Q: What chemical problem does this site on the Planctomycetota copper-binding protein pose for a nanobody?

A: Its strands and loops mix greasy methionine, leucine and proline side chains with charges of both signs. A binder has to cover nonpolar surface without stranding charged groups away from water. All structures and effects here are computed, not measured in experiments.

Q: Here are the sequences, each numbered sequentially, without antibody numbering.

Target: MQTSRRLLTLGIILGLGLAAGCQRGPSGKDAKGQSYELKGKVTAVDLKKPAVTLDHQDIPGLMKAMQMEFRVEDAKLLEGIKPGDEVKGELVKEDSGPVITRLQKTVREP

Starting nanobody: DVQLQESGGGLVQAGGSLRLSCAASGSIINFWMVGWWRQAPGKEREFVARIAYDGDTKLADSVKGRFTISIDSAENTLALQMNRLKPEDTAVYYCFARNAGDYWGQGTQVTVSS

Modelled complex:
């Protein structure tokens, strides 16, 4: 068992975020608990981690378009998600890394 | 799974320099962060340096001004340039990457003799 960085991160984020409400800034890099919208195409799914790999579009204020593996908050978010699917969702920036909190298929075809 | 392999460690005299490299099985630029930790005998693993996905870098206070961290996208490697080495820098140096999980290399020994 490594040092409990995850426990400190989870507890600190929730408590401090509410107590420091005026710290919600326009800068996504400095704001804890801020959510970001994402869109992209699924390239891989790992139900055990759980995680999804996306070719995602630019996420303003956070990162450029790239292929990246994201941890998902709940494995249920991956139900019905397969490689090749177009998806949209939300992620939050946590001290331990980004976490997807919503994910759903988009059904639009060009 | 991501595999990380360090190279470039060795024995060097105090005041000398070493350059560590870390090769990754996946693309090194597609992680939330990549970096270096080290572990001296009898101590816990400690942070040395990291690069985040947006290019932001951080170094431990004990190595600022002496160590430089960089990514070579063409070679798909993470590098740590270590200058003005001190005996206190003696440790096993580990490459680290984070995305959905944490991934560690096997480590490379750096020994700085006085």
């Amino acid at each position: 068992m490594q040092t409990s960085r995850r426990l400190l991160t989870l507890g600190i984020i929730l408590g401090l975020g509410l107590a420091a409400g005026c710290q919600r800034g326009p800068s996504g890099k400095d704001a804890k608990g801020q959510s970001y919208e994402l869109k992209g195409k699924v390239t891989a799914v790992d139900l055990k981690k759980p995680a999804v790999t996306l070719d995602h579009q630019d996420i303003p204020g956070l990162m450029k378009a790239m292929q990246m593996e994201f941890r998902v908050e709940d494995a249920k978010l991956l139900e019905g998600i397969k490689p090749g699917d177009e998806v949209k969702g939300e992620l939050v920036k946590e001290d331990s890394g980004p976490v997807i909190t919503r994910l759903q298929k988009t059904v639009r075809e060009p | 799974d991501v595999q990380l392999q360090e190279s470039g460690g060795g024995l060097v005299q105090a005041g000398g320099s070493l350059r560590l490299s870390c090769a990754a099985s996946g693309s090194i630029i597609n992680f939330w962060m990549v970096g270096w930790w080290r572990q001296a005998p009898g101590k816990e693993r400690e942070f040395v340096a990291r690069i985040a996905y947006d290019g932001d870098t951080k170094l431990a206070d004990s190595v600022k001004g002496r160590f430089t961290i960089s990514i070579d996208s063409a070679e798909n490697t993470l590098a740590l340039q270590m200058n003005r080495l001190k005996p206190e820098d003696t440790a096993v140096y580990y490459c680290f990457a984070r995305n959905a999980g944490d991934y560690w290399g096997q480590g490379t020994q750096v020994t700085v003799s006085s």

How do they meet?

A: The binder's W32 lies against target L62, M63, K93, G97 and P98, and its A100 against target E69 and R71. Binder N30, Y53 and R98 hydrogen-bond to the target backbone at Q67, L62 and S96, respectively.

Q: What does the first round, N30Q+F31Y+Y53D+D102E, do to the binder?

A: It is predicted to destabilize the complex, and no reliable pose emerges. Y53D swaps a ring resting on target L62 and M63 for a charge, a plausible cost, though the other changes could contribute. The starting design stays.

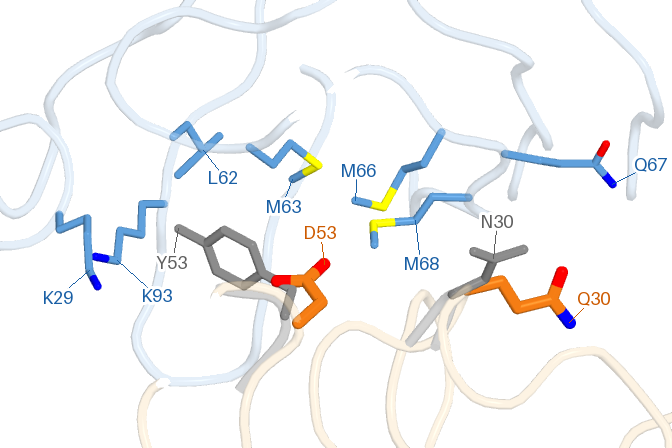
Y53D and N30Q on the earlier pose near target L62, M63 and Q67, with old side chains gray, new ones orange and target residues blue. The close-ups each come from a single predicted structure, whose polar contacts are dashed; the description keeps to bonds found in a majority of the models.

Q: And F31L+A52D+Y53F+D56Y?

A: This set is predicted to be beneficial and becomes the best design so far. Binder position 52, previously without steady contact, now forms a salt bridge with target K93. In CDR2, F53 gives up the tyrosine's hydrogen bond but covers target K93 and P98 as well as L62 and M63. Binder L31 and Y56 only graze the target.

As the pose shifts, binder W32 leaves target L62 and M63, lies along M68 and E69, and hydrogen-bonds to the E69 backbone. Charge pairing and wider nonpolar cover may both help, but no single change can be credited.

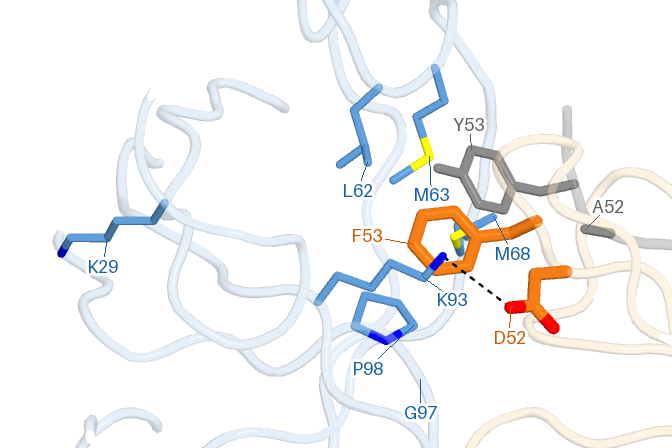
Y53F and A52D near target L62, M63, K93 and P98.

Q: Building on that, what about R50N+D54W?

A: The pair is predicted to be strongly deleterious, leaving no dependable pose. In the best design so far, binder R50 pairs with target D95, and binder D54 with target K93. Neutral replacements cannot make either salt bridge, which probably explains the loss.

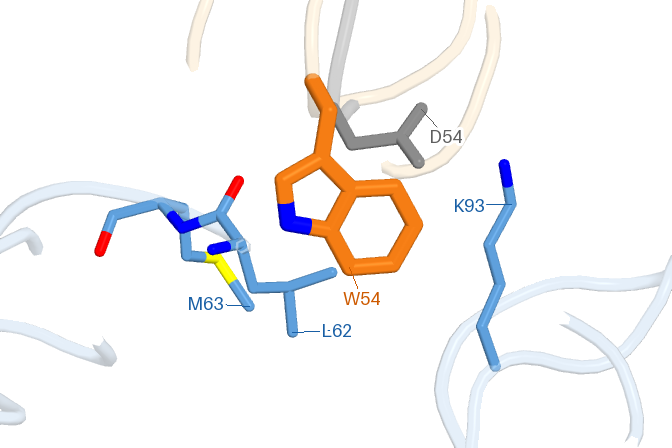
D54W on the earlier pose near target L62, M63 and K93.

Q: How does D52R+D54H+Y56F+R98I fare?

A: It is predicted to destabilize the complex greatly, and the docking becomes uncertain. Both binder aspartates that pair with target K93 disappear, and arginine would bring a repelling charge. That seems likelier to matter than the faint contacts of binder Y56 and R98.

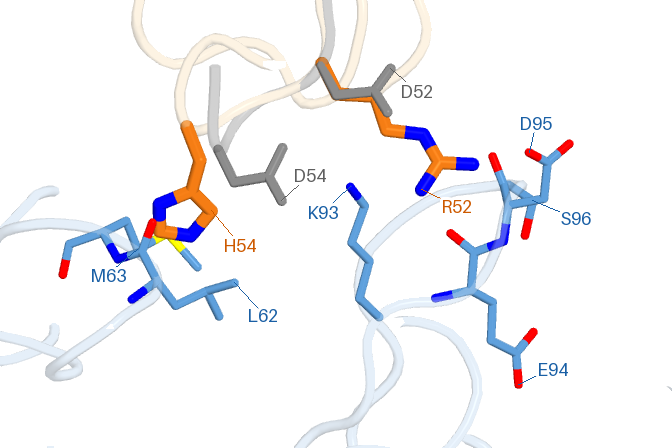
D54H and D52R on the earlier pose near target K93 and D95.

Q: What follows from N30T+W32I+D54W+Y56W?

A: These changes are predicted to be highly deleterious, with no trustworthy pose. In CDR1, W32 spans target M68 through R71 plus G97 and P98, an area isoleucine could hardly cover. The salt bridge from binder D54 goes too, so the blame cannot be apportioned.

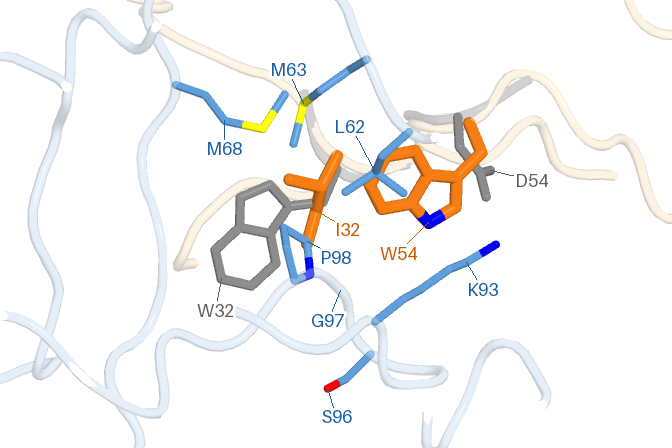
D54W and W32I on the earlier pose near target M68, K93 and P98.

Q: And N30P+R50S+D52T+Y56F?

A: The combination is predicted to destabilize the complex, and its placement is unresolved. Serine and threonine remove the charges that meet target D95 and K93. Proline may also restrict CDR1 where binder N30 hydrogen-bonded to the backbone of target Q67.

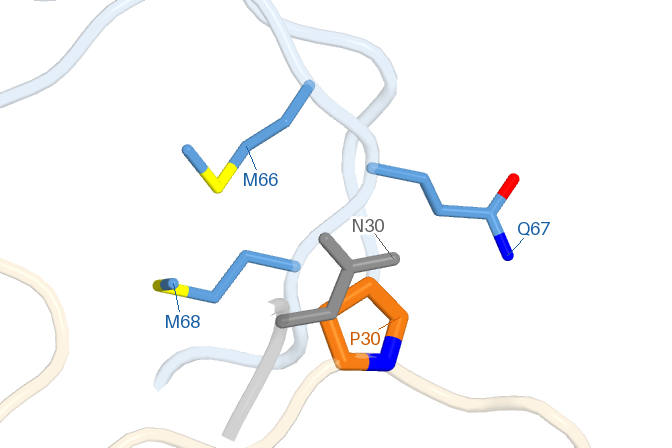
N30P on the earlier pose near target M66, Q67 and M68.

Q: What does L31I do alone?

A: It is predicted to be severely deleterious, and no convincing pose remains. Binder L31 only brushes target M68, so contacts don't explain this. Branching nearer the backbone might disturb the shape of CDR1.

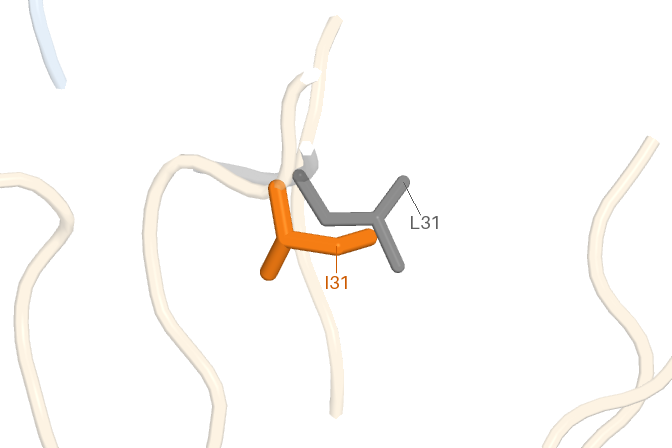
L31I, with no target residue close enough to be drawn.

Q: How about I29F+D52E+F53S+D54E?

A: This round is predicted to destabilize the complex sharply, giving no clear pose. Serine cannot replace binder F53 over target L62, M63 and P98. The glutamates keep their charge but may overreach target K93, though this mixed set cannot show whether length matters.

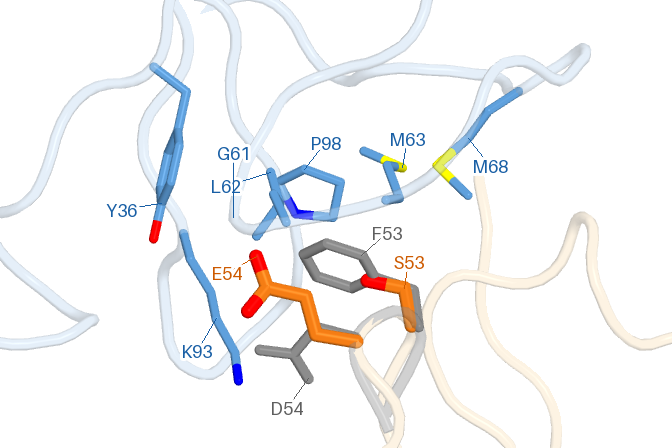
F53S and D54E on the earlier pose near target L62, M63, K93 and P98.

Q: What happens with A100V, in CDR3?

A: It is predicted to be neutral and is not kept. Valine touches target K49 and E69, just as alanine does, so the extra bulk finds no new partner. Elsewhere, the salt bridge between binder R50 and target D95 drops out.

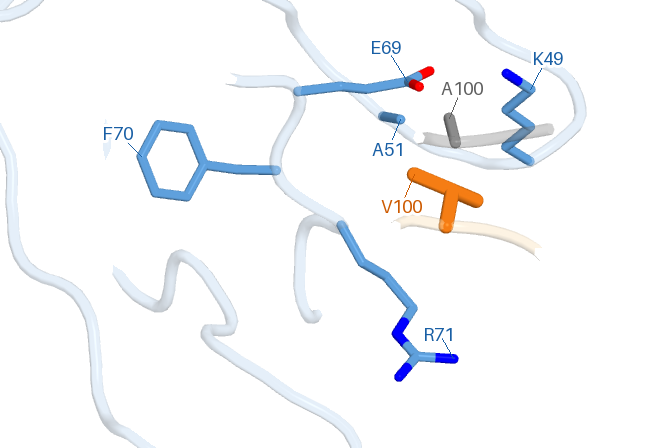
A100V near target K49, E69 and R71.

Q: And L31K?

A: Lysine here is predicted to be very deleterious, with no settled pose. Again the leucine's light touch on target M68 explains little. Since isoleucine also fares badly, this position may support the binder's own loop in a way that depends on both shape and nonpolar character.

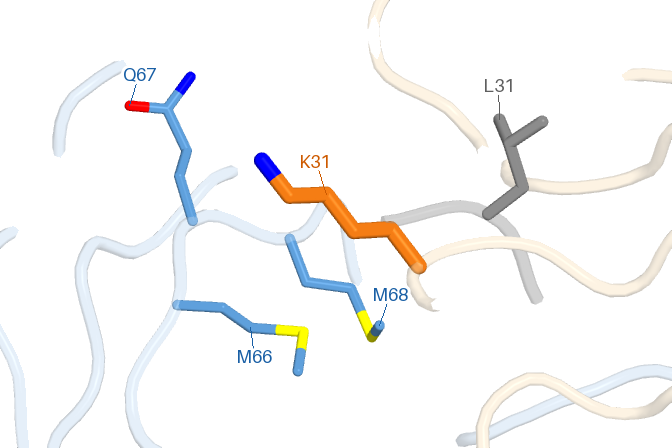
L31K on the earlier pose near target M66, Q67 and M68.

Q: What about I29L+M33I?

A: The pair is predicted to stabilize the complex and becomes the best design so far. Binder L29 skims target M66 and M68 as isoleucine did, while I33 rests on target S96, where methionine had no steady contact. The pose shifts, and binder R50 gains a hydrogen bond to the backbone of target D95. A closer fit against that target loop may be the benefit, although neither change is tested alone.

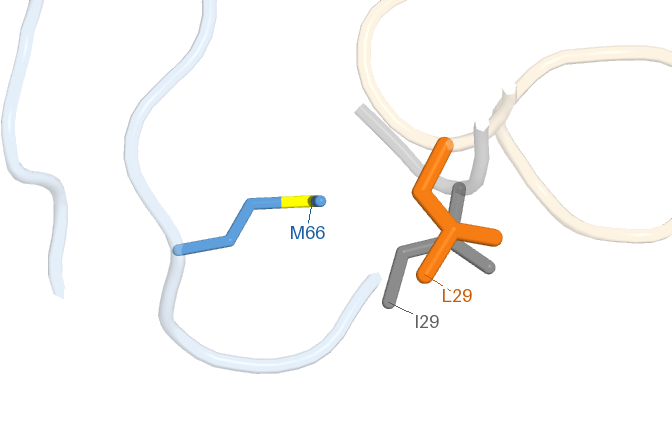
I29L near target M66.

Q: On that background, what does D52L+R98L do?

A: It is predicted to destabilize the complex severely, and the binder has no reliable placement. Leucine resembles binder D52 in size but cannot form its salt bridge with target K93. Binder R98 only grazes target S96, making the lost aspartate the likelier cause.

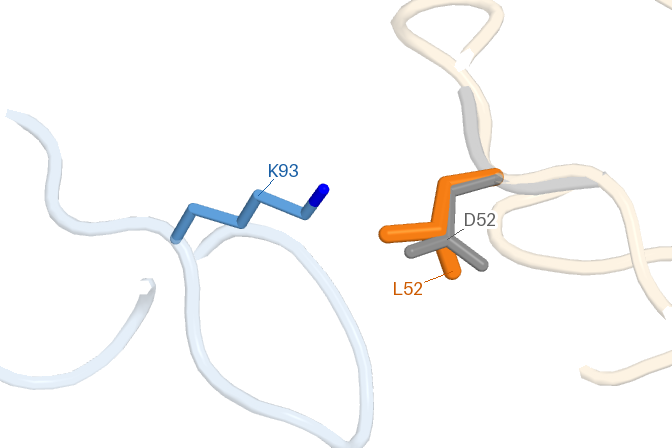
D52L on the earlier pose near target K93.

Q: And N30M+F53I?

A: Together they are predicted to be strongly deleterious, leaving the pose in doubt. Binder N30 has only faint contacts by now, whereas F53 covers target L62, M63, K93, G97 and P98. Being nonpolar may not be enough there, as isoleucine lacks the ring's broad face.

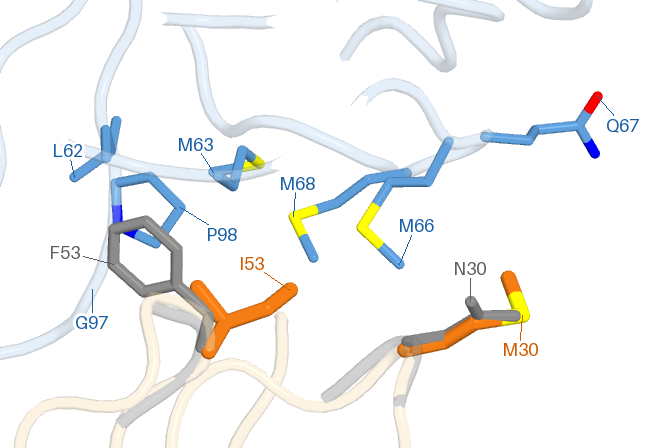
F53I and N30M on the earlier pose near target L62, M63, Q67 and P98.

Q: What does A100V do now that I29L+M33I is in place?

A: This time it is predicted to be beneficial, and it joins the best design so far. On this background, alanine reaches only target K49. With valine the pose adjusts, adding contact with target E69 and a hydrogen bond from the binder's backbone to target R71. The earlier shift apparently left room for a larger side chain, so a neutral change can be worth revisiting.

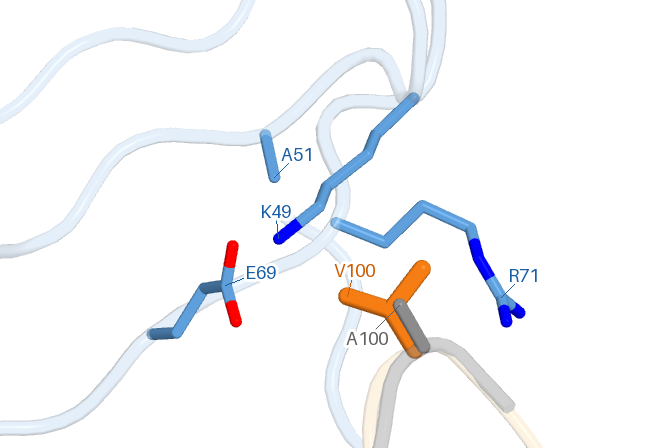
A100V near target K49, A51, E69 and R71.

Q: How does I33V+Y56S compare?

A: It is predicted to destabilize the complex, so neither change is kept. The shorter valine loosens the contact with target S96. Binder Y56, which by now lies against target S27, K29 and D30, becomes a serine that hydrogen-bonds to target K93 instead. The pose moves, and binder D54 no longer sits near the like charge of target D30. The lost packing seems to outweigh both gains.

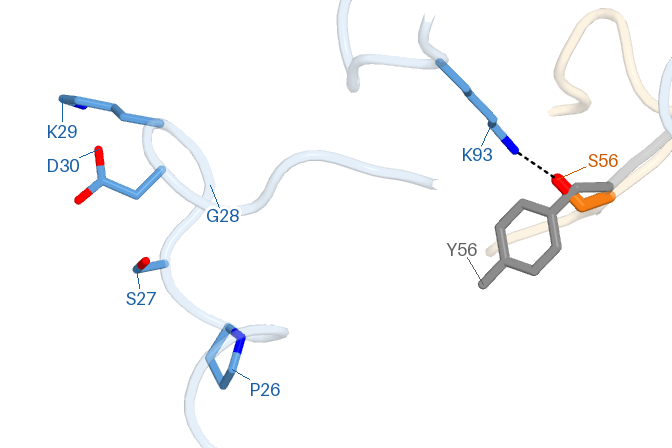
Y56S near target S27, K29, D30 and K93.

Q: What about N99G?

A: Glycine is predicted to be highly deleterious. Neither it nor the asparagine has steady target contact, so direct interactions don't explain the result. The pose shifts, and binder Y56 and D54 move away from target D30. A more flexible CDR3 may position the binder less well.

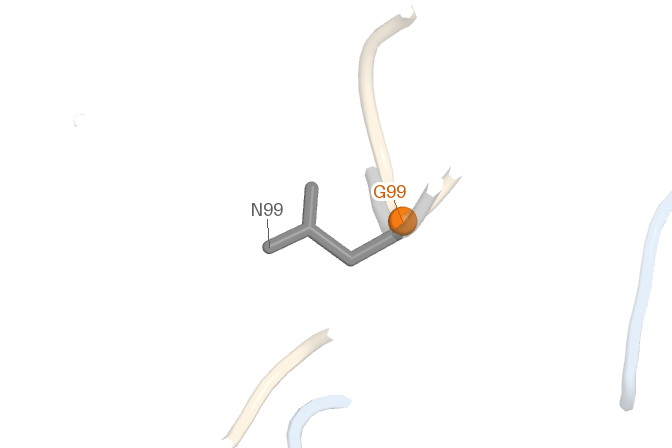
N99G, with the old binder laid onto the new pose and no target residue close enough to be drawn.

Q: And V100N?

A: It is predicted to destabilize the complex greatly, with no credible pose. Binder V100 lies against target K49 and E69. Asparagine is similar in size but polar, so this spot probably rewards packing against the hydrocarbon parts of those charged side chains.

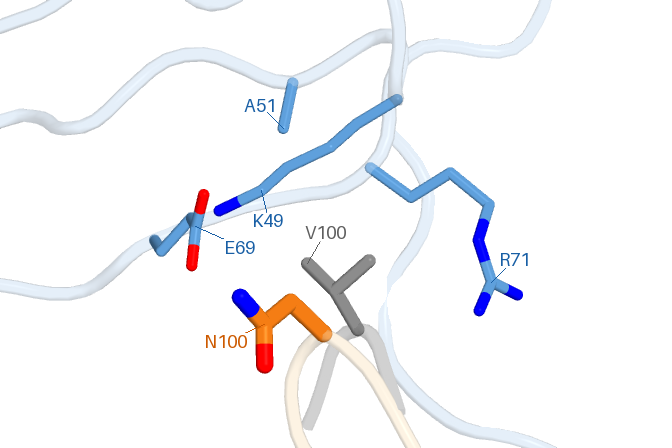
V100N on the earlier pose near target K49, E69 and R71.

Q: Which design is best overall?

A: The one carrying I29L+F31L+M33I+A52D+Y53F+D56Y+A100V. It is predicted to form a far more stable complex than the start, though its modelled interface is only moderately certain.

Its sequence: DVQLQESGGGLVQAGGSLRLSCAASGSILNLWIVGWWRQAPGKEREFVARIDFDGYTKLADSVKGRFTISIDSAENTLALQMNRLKPEDTAVYYCFARNVGDYWGQGTQVTVSS

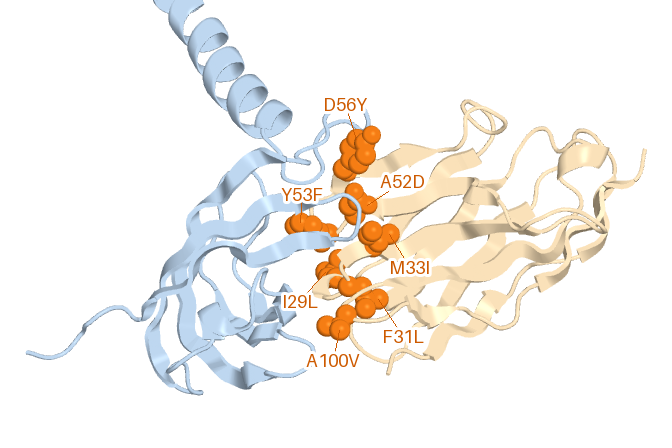
The whole final complex, with the target pale blue, the binder pale orange and side chains that differ from the start as orange spheres.

Q: What does this target want from a binder?

A: The predictions favor aromatic rings over its nonpolar surface, with matched charges alongside. Binder W32 covers target F70, R71, G97 and P98 and hydrogen-bonds to the E69 backbone, while binder F53 covers target L62, M63 and the area around K93. Binder D52 and D54 pair with target K93, despite lying near target D30, and binder R50 pairs with target D95. Around this core, the predictions favor binder I33 against target S96, binder Y56 against the target's S27 to D30 loop, and a small nonpolar valine at binder position 100.

They disfavor removing those charges or rings, although that evidence comes from combined changes. Single changes argue against asparagine at binder position 100, isoleucine or lysine at 31, and glycine at 99, so even residues with little or no target contact need care.